# Mutations in a minibinder against an alphaproteobacterial response regulator

Target, a response regulator from Alphaproteobacteria: MKVLVLEDDELLASLLAEELSEAGYEVLGPAETVAGAFGIIAQGQMPDLALVDIRLRYGSRGTEFVKEARERFDFPCIFVSAEASEAFLHRHLALGYIGKPYPPAHIVECVAMAEEMIEGRQPERIPEGFHLFA

Starting binder, 88 residues: MELEKVKEEVLEKVKNSEAKYFTVLVSIDANGKIIKEVTEEDDEDVEEEFVLEKYGGILFLLVRASKEKVIEWVKEGIKLMIEELAKQ

The predicted pose of the binder on its target:
């Protein structure tokens, strides 16, 4: 499963990519900007799932990526957010959100749960720190 | 009773803050797990919001406004949440 990571914190992005790769997922990016994320897709690397940080550097918003991606493509998104209200304001655009701060090792459980949902199964357990909208 | 305690905690946080604008989220899921969050907004570019909605099995209140309005809207919104839960 191909997972696009849109996260502009270089250390966190690297840790997420490492955790996901060790679990057998292919990581696209990580991208630091909305334009970078769409650039990856334009080069023919279509994700199966996107992990999208809502607040990016310089006032940019990951919700801009998700709004456009939902119009053009079929892959689901999971928000990453330090503020629950920001995720709730965009609740219909994502499977749910992961609250910051979170241990990067927890990302694998969240992606595995999303994979089950993509395959049409109900997850057996919702990981701690994940908040399901669907 | 749990939402009444959450209301008092949220209102205390708002009243004790020097910020002029706030976003408040209170949600309760099908299992009774509650999220509460008070965010201070330091500029006036945020638009006023009052959302009381059930979405994906979650009942939530989201309000964004000036301090005085947020206090009033949290009181009203939590009351409506309690009434909605009592129907079930």
């Amino acid at each position: 499963m191909k997972v696009l990571v849109l996260e502009d914190d270089e250390l966190l992005a690297s840790l997420l990519a490492e955790e996901l790769s060790e679990a057998g997922y292919e990581v696209l990016g990580p991208a630091e900007t909305v334009a970078g994320a769409f650039g990856i897709i334009a080069q023919g690397q279509m994700p199966d799932l996107a992990l999208v940080d809502i607040r990016l550097r310089y006032g940019s918003r990951g919700t801009e990526f998700v709004k456009e991606a939902r119009e053009r493509f079929d892959f689901p998104c999971i928000f990453v957010s330090a503020e629950a209200s920001e995720a709730f304001l965009h609740r219909h655009l994502a499977l749910g959100y992961i609250g910051k701060p979170y241990p990067p090792a927890h990302i694998v459980e969240c992606v595995a749960m999303a994979e089950e949902m993509i395959e049409g199964r109900q997850p057996e357990r919702i990981p701690e720190g994940f908040h399901l909208f669907a | 009773m749990e939402l009444e305690k959450v209301k008092e905690e949220v209102l205390e946080k708002v009243k004790n803050s020097e910020a002029k604008y706030f976003t408040v989220l209170v949600s309760i899921d099908a299992n009774g797990k509650i999220i509460k969050e008070v965010t201070e907004e330091d500029d006036e570019d945020v638009e006023e919001e009052f959302v009381l909605e059930k979405y994906g099995g979650i009942l939530f209140l989201l309000v964004r406004a000036s301090k005085e309005k947020v206090i009033e809207w949290v009181k009203e919104g939590i009351k409506l949440m309690i009434e909605e839960l009592a129907k079930q």

The site centers on a target helix bearing A84, S85, F88, L89 and R91, with H131 and F133 nearby. The binder meets it with a four-stranded sheet. Binder L25, S27, I58 and F60 surround target F88, and L62 lies against S85 and L89. Binder E37 hydrogen-bonds at the start of the helix, E53 forms a salt bridge with R91, and I35 and Y55 reach H131 and F133, respectively.

All structures and outcomes here are computed, and none has been tested experimentally. Each design is compared with its parent, the best sequence up to that point. Throughout, residues numbered 83 or higher are the target's, and the rest are the binder's.

## 1. Y55→L

Note on Y55→L: predicted binding goes down. On the binder's third strand, Y55 lies against target R91, H92 and F133. Leucine keeps R91 and F133 but loses H92, so the longer ring may provide useful reach in this parent. Elsewhere, binder R64 settles against L89, while S27 leaves F88.

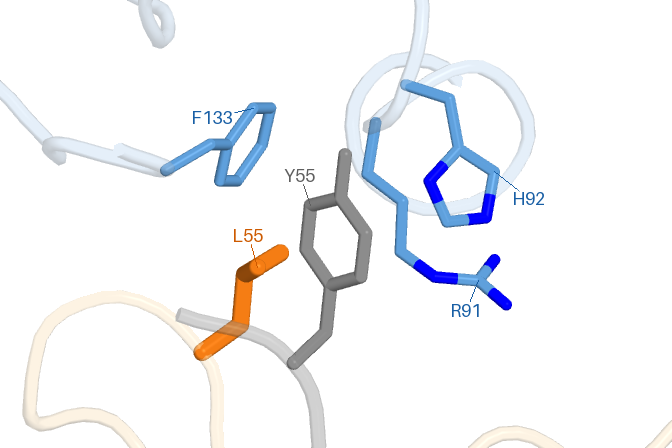
Y55→L beside target R91, H92 and F133, with the old side chain in gray, the new one in orange and target residues in blue. In every panel, a dashed line is a polar contact in that particular model; the discussion ignores those that don't recur across predictions.

## 2. E37→Y/R64→K

With E37→Y/R64→K applied, predicted binding is greatly reduced. E37, on the second strand, rests against target E83 and A84 and hydrogen-bonds to the backbone of A84 and S85 and to the S85 side chain. R64, on the fourth strand, only grazes E86 and L89. The variant has no reliable docked structure. A carboxylate suits the exposed amide groups at the start of a helix, making its loss a plausible cause, but the two mutations cannot be separated.

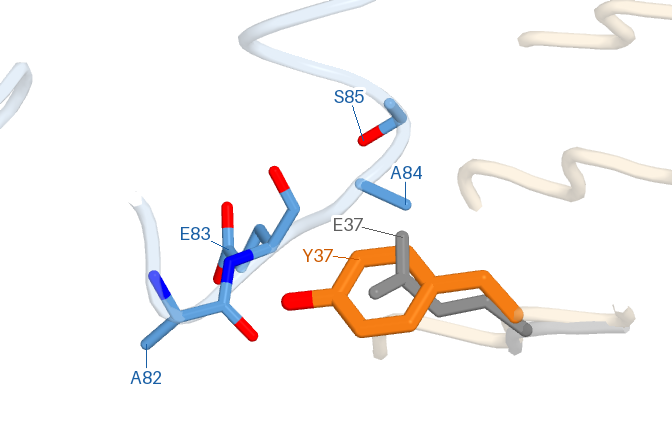
E37→Y near target E83, A84 and S85, with the variant superimposed on the parent's pose.

## 3. Y55→M

If the binder carries Y55→M, it is predicted to bind less strongly. Like leucine, flexible methionine retains target R91 and F133 but misses H92. Binder R64 again gains L89, while S27 loses F88 and L62 loses S85. The shared result suggests that these aliphatic side chains do not fully replace the ring in this setting.

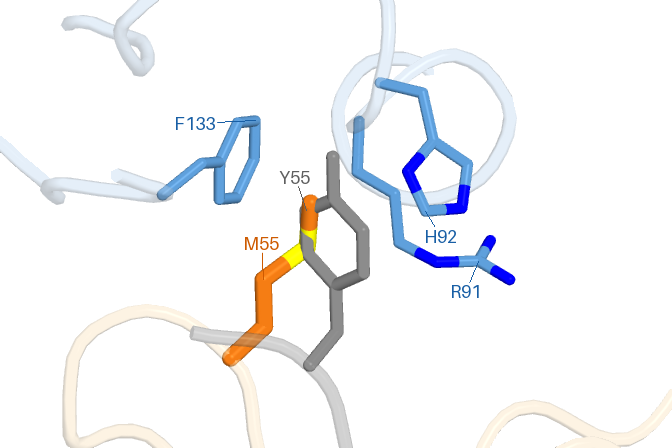
Y55→M beside target R91, H92 and F133.

## 4. L62→H

Note on L62→H: predicted binding falls sharply. L62 projects from the fourth strand onto target S85 and L89, and with histidine the complex can no longer be modelled with confidence. A flat, polar ring is probably a poor match for a surface that leucine covers through nonpolar contact. The starting sequence remains the parent.

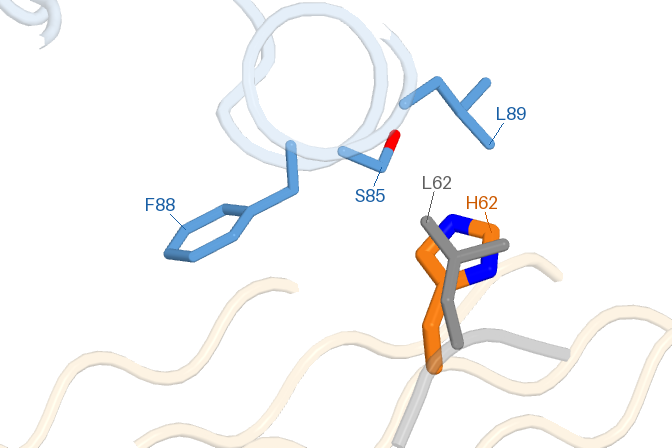
L62→H near target S85, F88 and L89.

## 5. F60→Y

With F60→Y applied, predicted binding is enhanced. F60, on the fourth strand, contacts target F88 and R91; tyrosine keeps only F88. Around it, binder V51 and Y55 now meet F88, and Y55 gains a hydrogen bond to R91. The S27 contact with F88, the I35 contact with H131 and the Y55 contact with H92 drop away.

No hydrogen bond from the new hydroxyl to the target appears, so the benefit may come from the rearranged packing around F88. This design becomes the parent.

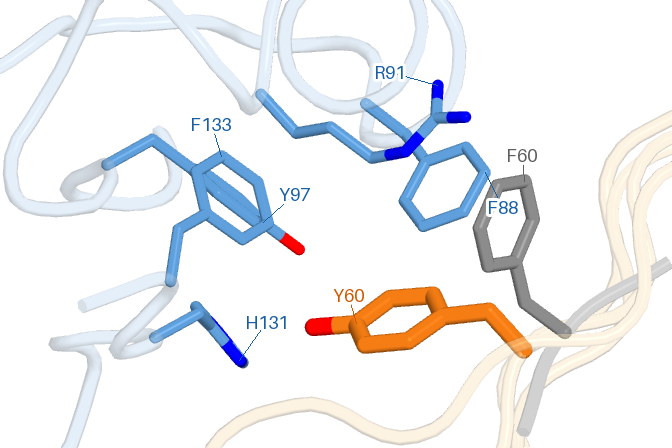
F60→Y among target F88, R91, Y97, H131 and F133.

## 6. R64→Q/W73→K

If the binder carries R64→Q/W73→K, it is expected to bind more strongly. In this parent R64 lies against target L89, which glutamine only brushes. Position 73, in the binder's second helix, makes no persistent target contact as either tryptophan or lysine. The contacts do not explain the gain, and neither mutation can be credited alone. Both are carried forward.

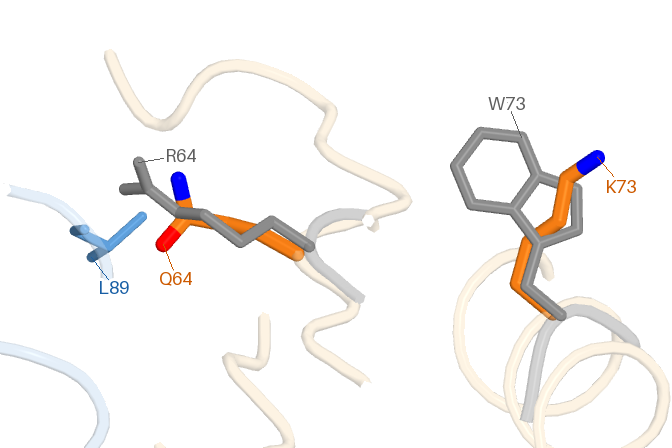
R64→Q/W73→K, with target L89 shown.

## 7. L25→M/E37→N

Note on L25→M/E37→N: predicted binding drops steeply. On the first strand, methionine preserves leucine's contacts with target A84, S85 and F88. N37 still hydrogen-bonds to the backbone and side chain of S85, but loses the bond to the A84 backbone and the packing against E83 and A84. A new hydrogen bond from binder T39 to E83 does not compensate.

The shorter, neutral asparagine may cap the helix less well than glutamate, although methionine could also contribute to the loss.

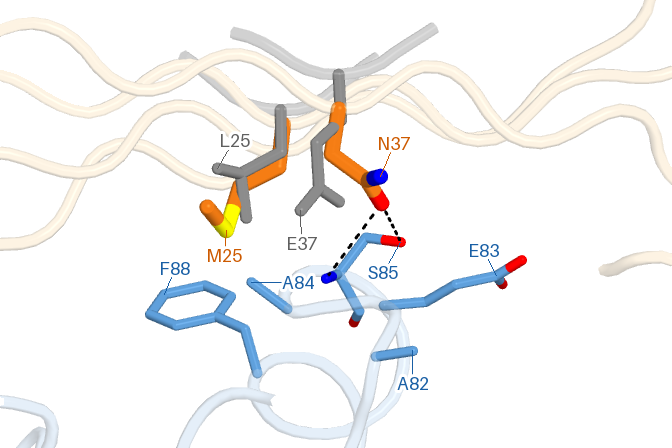
L25→M/E37→N near target E83, A84, S85 and F88.

## 8. Y60→L

With Y60→L applied, modelled binding is severely reduced. Y60 sits against target F88, whereas the leucine variant finds no dependable binding position. Leucine is nonpolar but lacks a broad, flat face, suggesting that hydrophobicity alone is insufficient here.

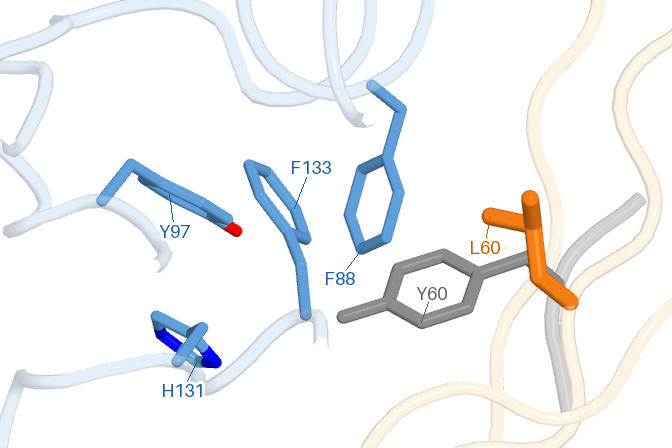
Y60→L near target F88, Y97, H131 and F133.

## 9. Y60→R

If the binder carries Y60→R, it is predicted to bind far less strongly. The tyrosine ring against target F88 is again removed, and the placement of the binder becomes uncertain. Arginine can stack on aromatic rings, but its flexibility and positive charge probably fit poorly among the nonpolar side chains around F88.

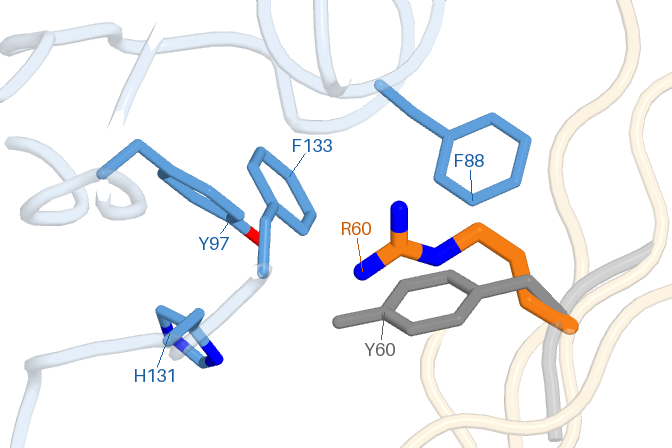
Y60→R near target F88, Y97, H131 and F133, with the variant superimposed on the parent's pose.

## 10. Q64→N

Note on Q64→N: predicted binding goes down markedly. Q64 makes only glancing contact with target L89, and asparagine, one methylene shorter, makes no lasting target contact. So small a contact change hardly explains so large a loss. Asparagine is generally less favorable in strands than glutamine, so an effect on the binder's own sheet is possible.

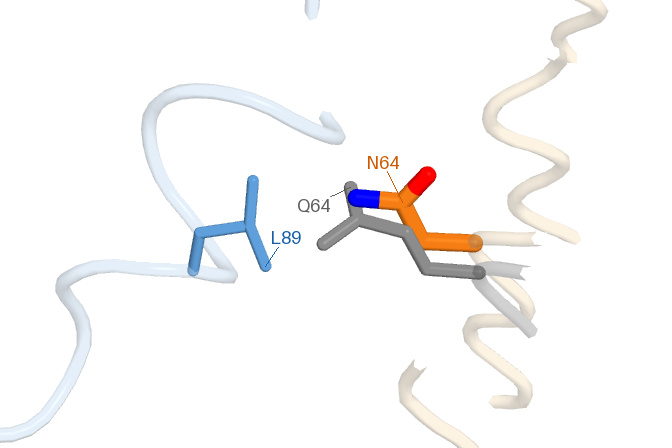
Q64→N near target L89.

## 11. I58→E

With I58→E applied, predicted binding is improved. In this parent, I58 on the fourth strand only skims target H131. Glutamate forms a hydrogen bond with that histidine. The gain likely comes from replacing a little-used nonpolar side chain with an acceptor that can reach a polar partner. I58→E joins the parent.

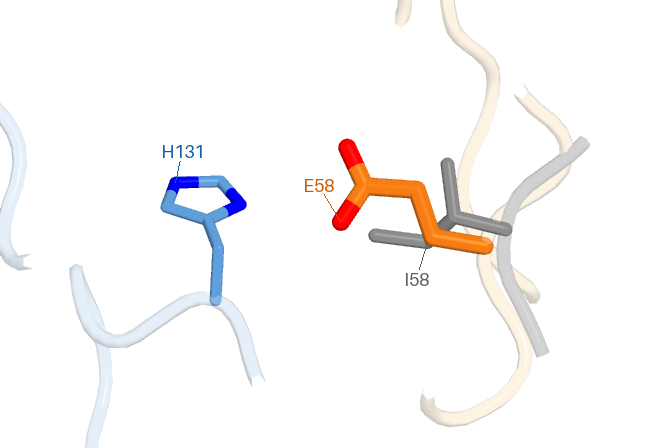
I58→E beside target H131.

## 12. Q64→R

If the binder carries Q64→R, it is expected to bind about as strongly. Arginine restores fuller packing against target L89, with no clear benefit. Both long side chains are thus accommodated where asparagine is not. The result hints that W73→K mattered in design 6, though the parent has changed since then. Q64 is retained.

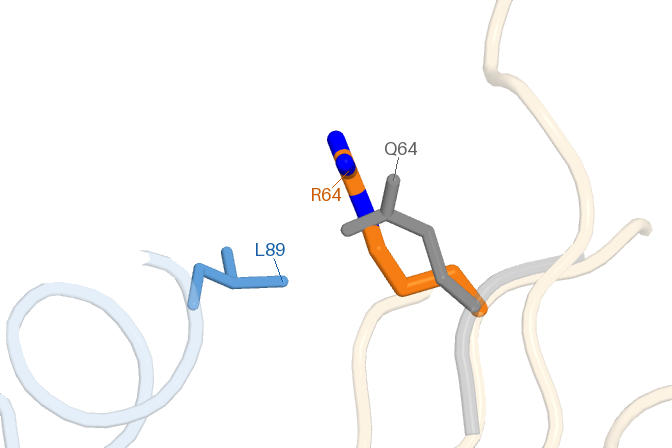
Q64→R beside target L89.

## 13. Y55→L

Note on Y55→L in the current parent: predicted binding stays about level. Leucine keeps tyrosine's contacts with target F88, R91 and F133 and gives up its hydrogen bond to R91, which therefore seems dispensable.

The same mutation is unfavorable in design 1, where it removes a contact with H92. Here Y55 already lacks that contact and both side chains reach F88, which may account for the difference. The parent keeps Y55.

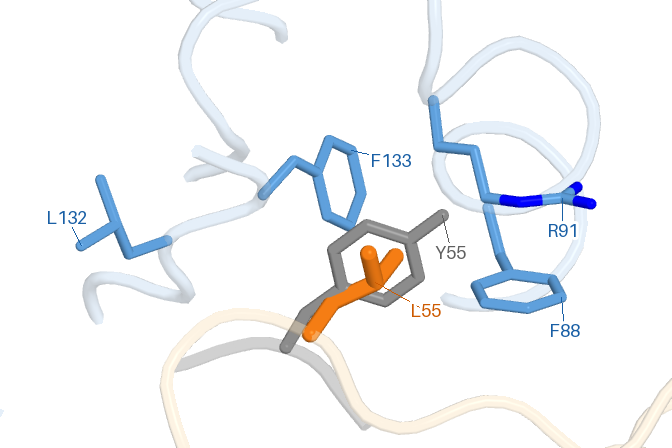
Y55→L among target F88, R91, L132 and F133.

## 14. Y60→V

With Y60→V applied, computed binding is much reduced. Valine still touches target F88, but binder V51 loses its contact there, and the salt bridge to R91 passes from binder E53 to E49. Together with the leucine and arginine results, this suggests that an aromatic ring at position 60 helps hold the surrounding interface in place.

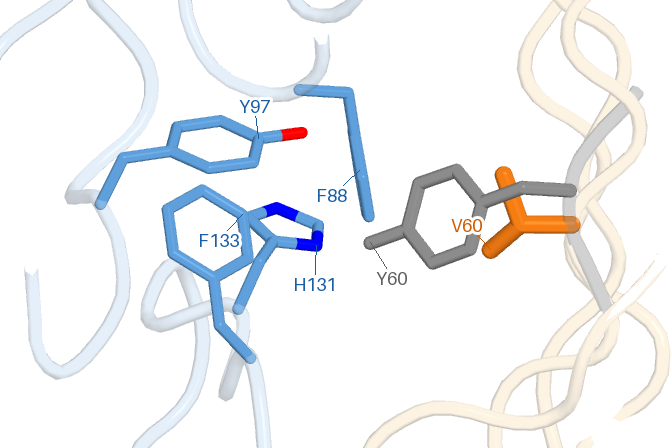
Y60→V near target F88, Y97, H131 and F133.

## 15. L62→I

If the binder carries L62→I, it is predicted to bind much less strongly. L62 now contacts target S85, F88 and L89, and the isoleucine variant yields no trustworthy complex. Isoleucine is equally large and similarly nonpolar, but branches closer to the backbone. Since histidine also fares badly, the position appears to depend on leucine's particular shape.

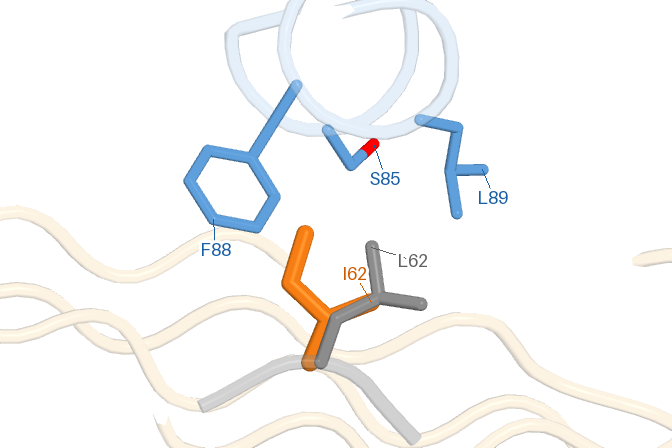
L62→I near target S85, F88 and L89.

## 16. I35→Y

Note on I35→Y: predicted binding declines. I35, on the second strand, lies at the edge of contact with target A84, Y97 and H131. Tyrosine makes firmer contact with H131, so the loss has no obvious cause in the contacts. The larger ring may crowd the histidine that binder E58 also engages.

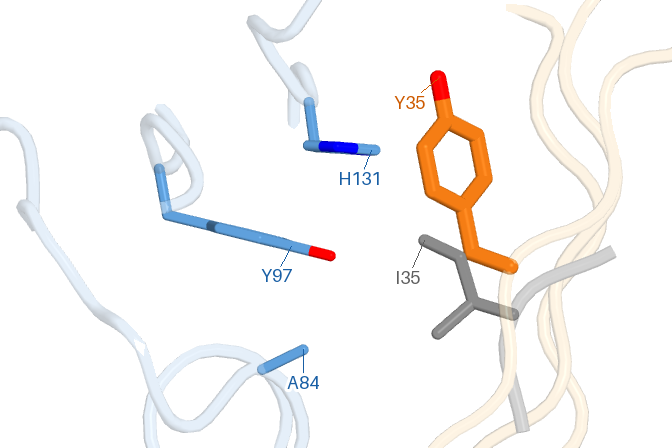
I35→Y near target A84, Y97 and H131.

## 17. K7→R

With K7→R applied, predicted binding is essentially maintained. Position 7 lies in the binder's first helix, and neither side chain contacts the target consistently. The mutation preserves a positive charge away from the interface, in keeping with its small effect. It is not adopted.

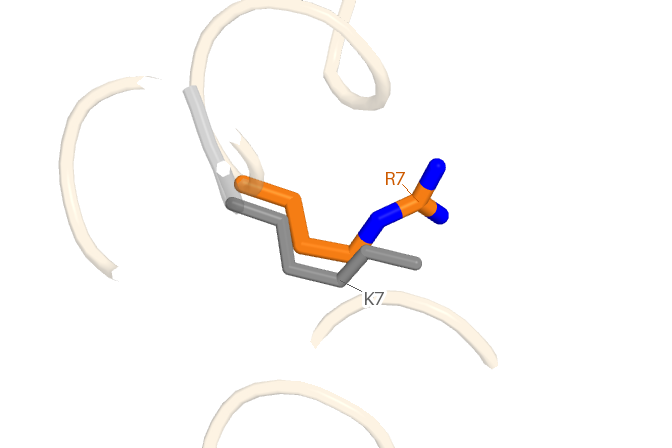
K7→R, with no target residue close enough to be drawn.

## 18. V51→A/Y55→L

If the binder carries V51→A/Y55→L, it is expected to bind about as strongly. On the third strand, alanine still reaches target F88 as valine does. L55 keeps F88, R91 and F133 without tyrosine's hydrogen bond, and binder E53 gains packing against F88 and R91, perhaps offsetting the smaller side chains. Since Y55→L alone is neutral in this parent, alanine appears to be tolerated alongside it. Neither mutation is adopted.

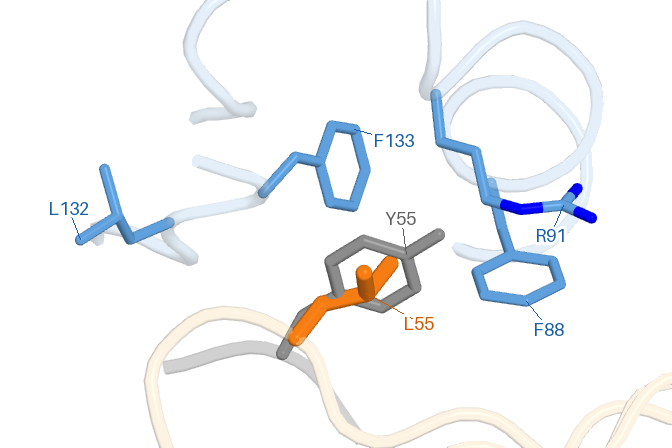
Y55→L among target F88, R91, L132 and F133.

## The resulting binder

The best overall is design 11, which carries I58→E/F60→Y/R64→Q/W73→K. It is predicted to bind far more strongly than the starting sequence, and its interface is modelled with confidence.

Final sequence: MELEKVKEEVLEKVKNSEAKYFTVLVSIDANGKIIKEVTEEDDEDVEEEFVLEKYGGELYLLVQASKEKVIEKVKEGIKLMIEELAKQ

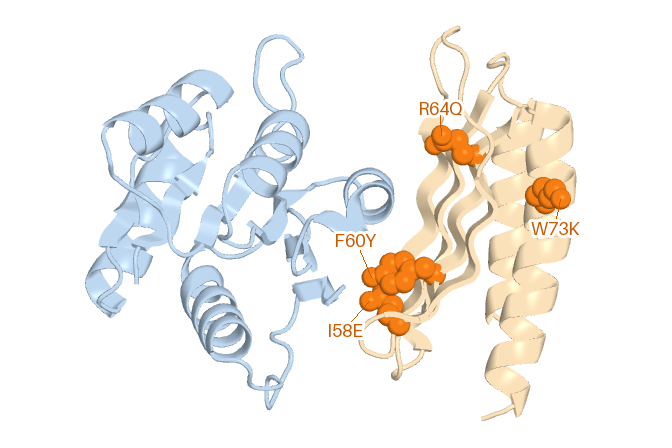
The final complex, with the target in pale blue, the binder in pale orange and side chains that differ from the start as orange spheres.

## What the target favors

The predictions favor a nonpolar cluster around target F88, formed by binder L25, V51, Y55, Y60 and L62. Position 60 calls for an aromatic ring, with tyrosine ahead of phenylalanine, and position 62 calls for leucine against S85, F88 and L89. Positions 51 and 55 are more forgiving, accepting alanine and leucine in the final background, although tyrosine is preferred at 55 in the starting one.

Around this cluster, the favored design places glutamates at 37 for the start of the target helix, at 53 for R91 and at 58 for H131. Only E58 is tested in isolation: E37 is changed only in double mutants, both strongly unfavorable, and E53 is never varied. Position 64, beside L89, accepts a long polar side chain, either glutamine or arginine.

The predictions argue against leucine, valine or arginine at 60, histidine or isoleucine at 62, asparagine at 64 and tyrosine at 35, and they advise caution in replacing E37.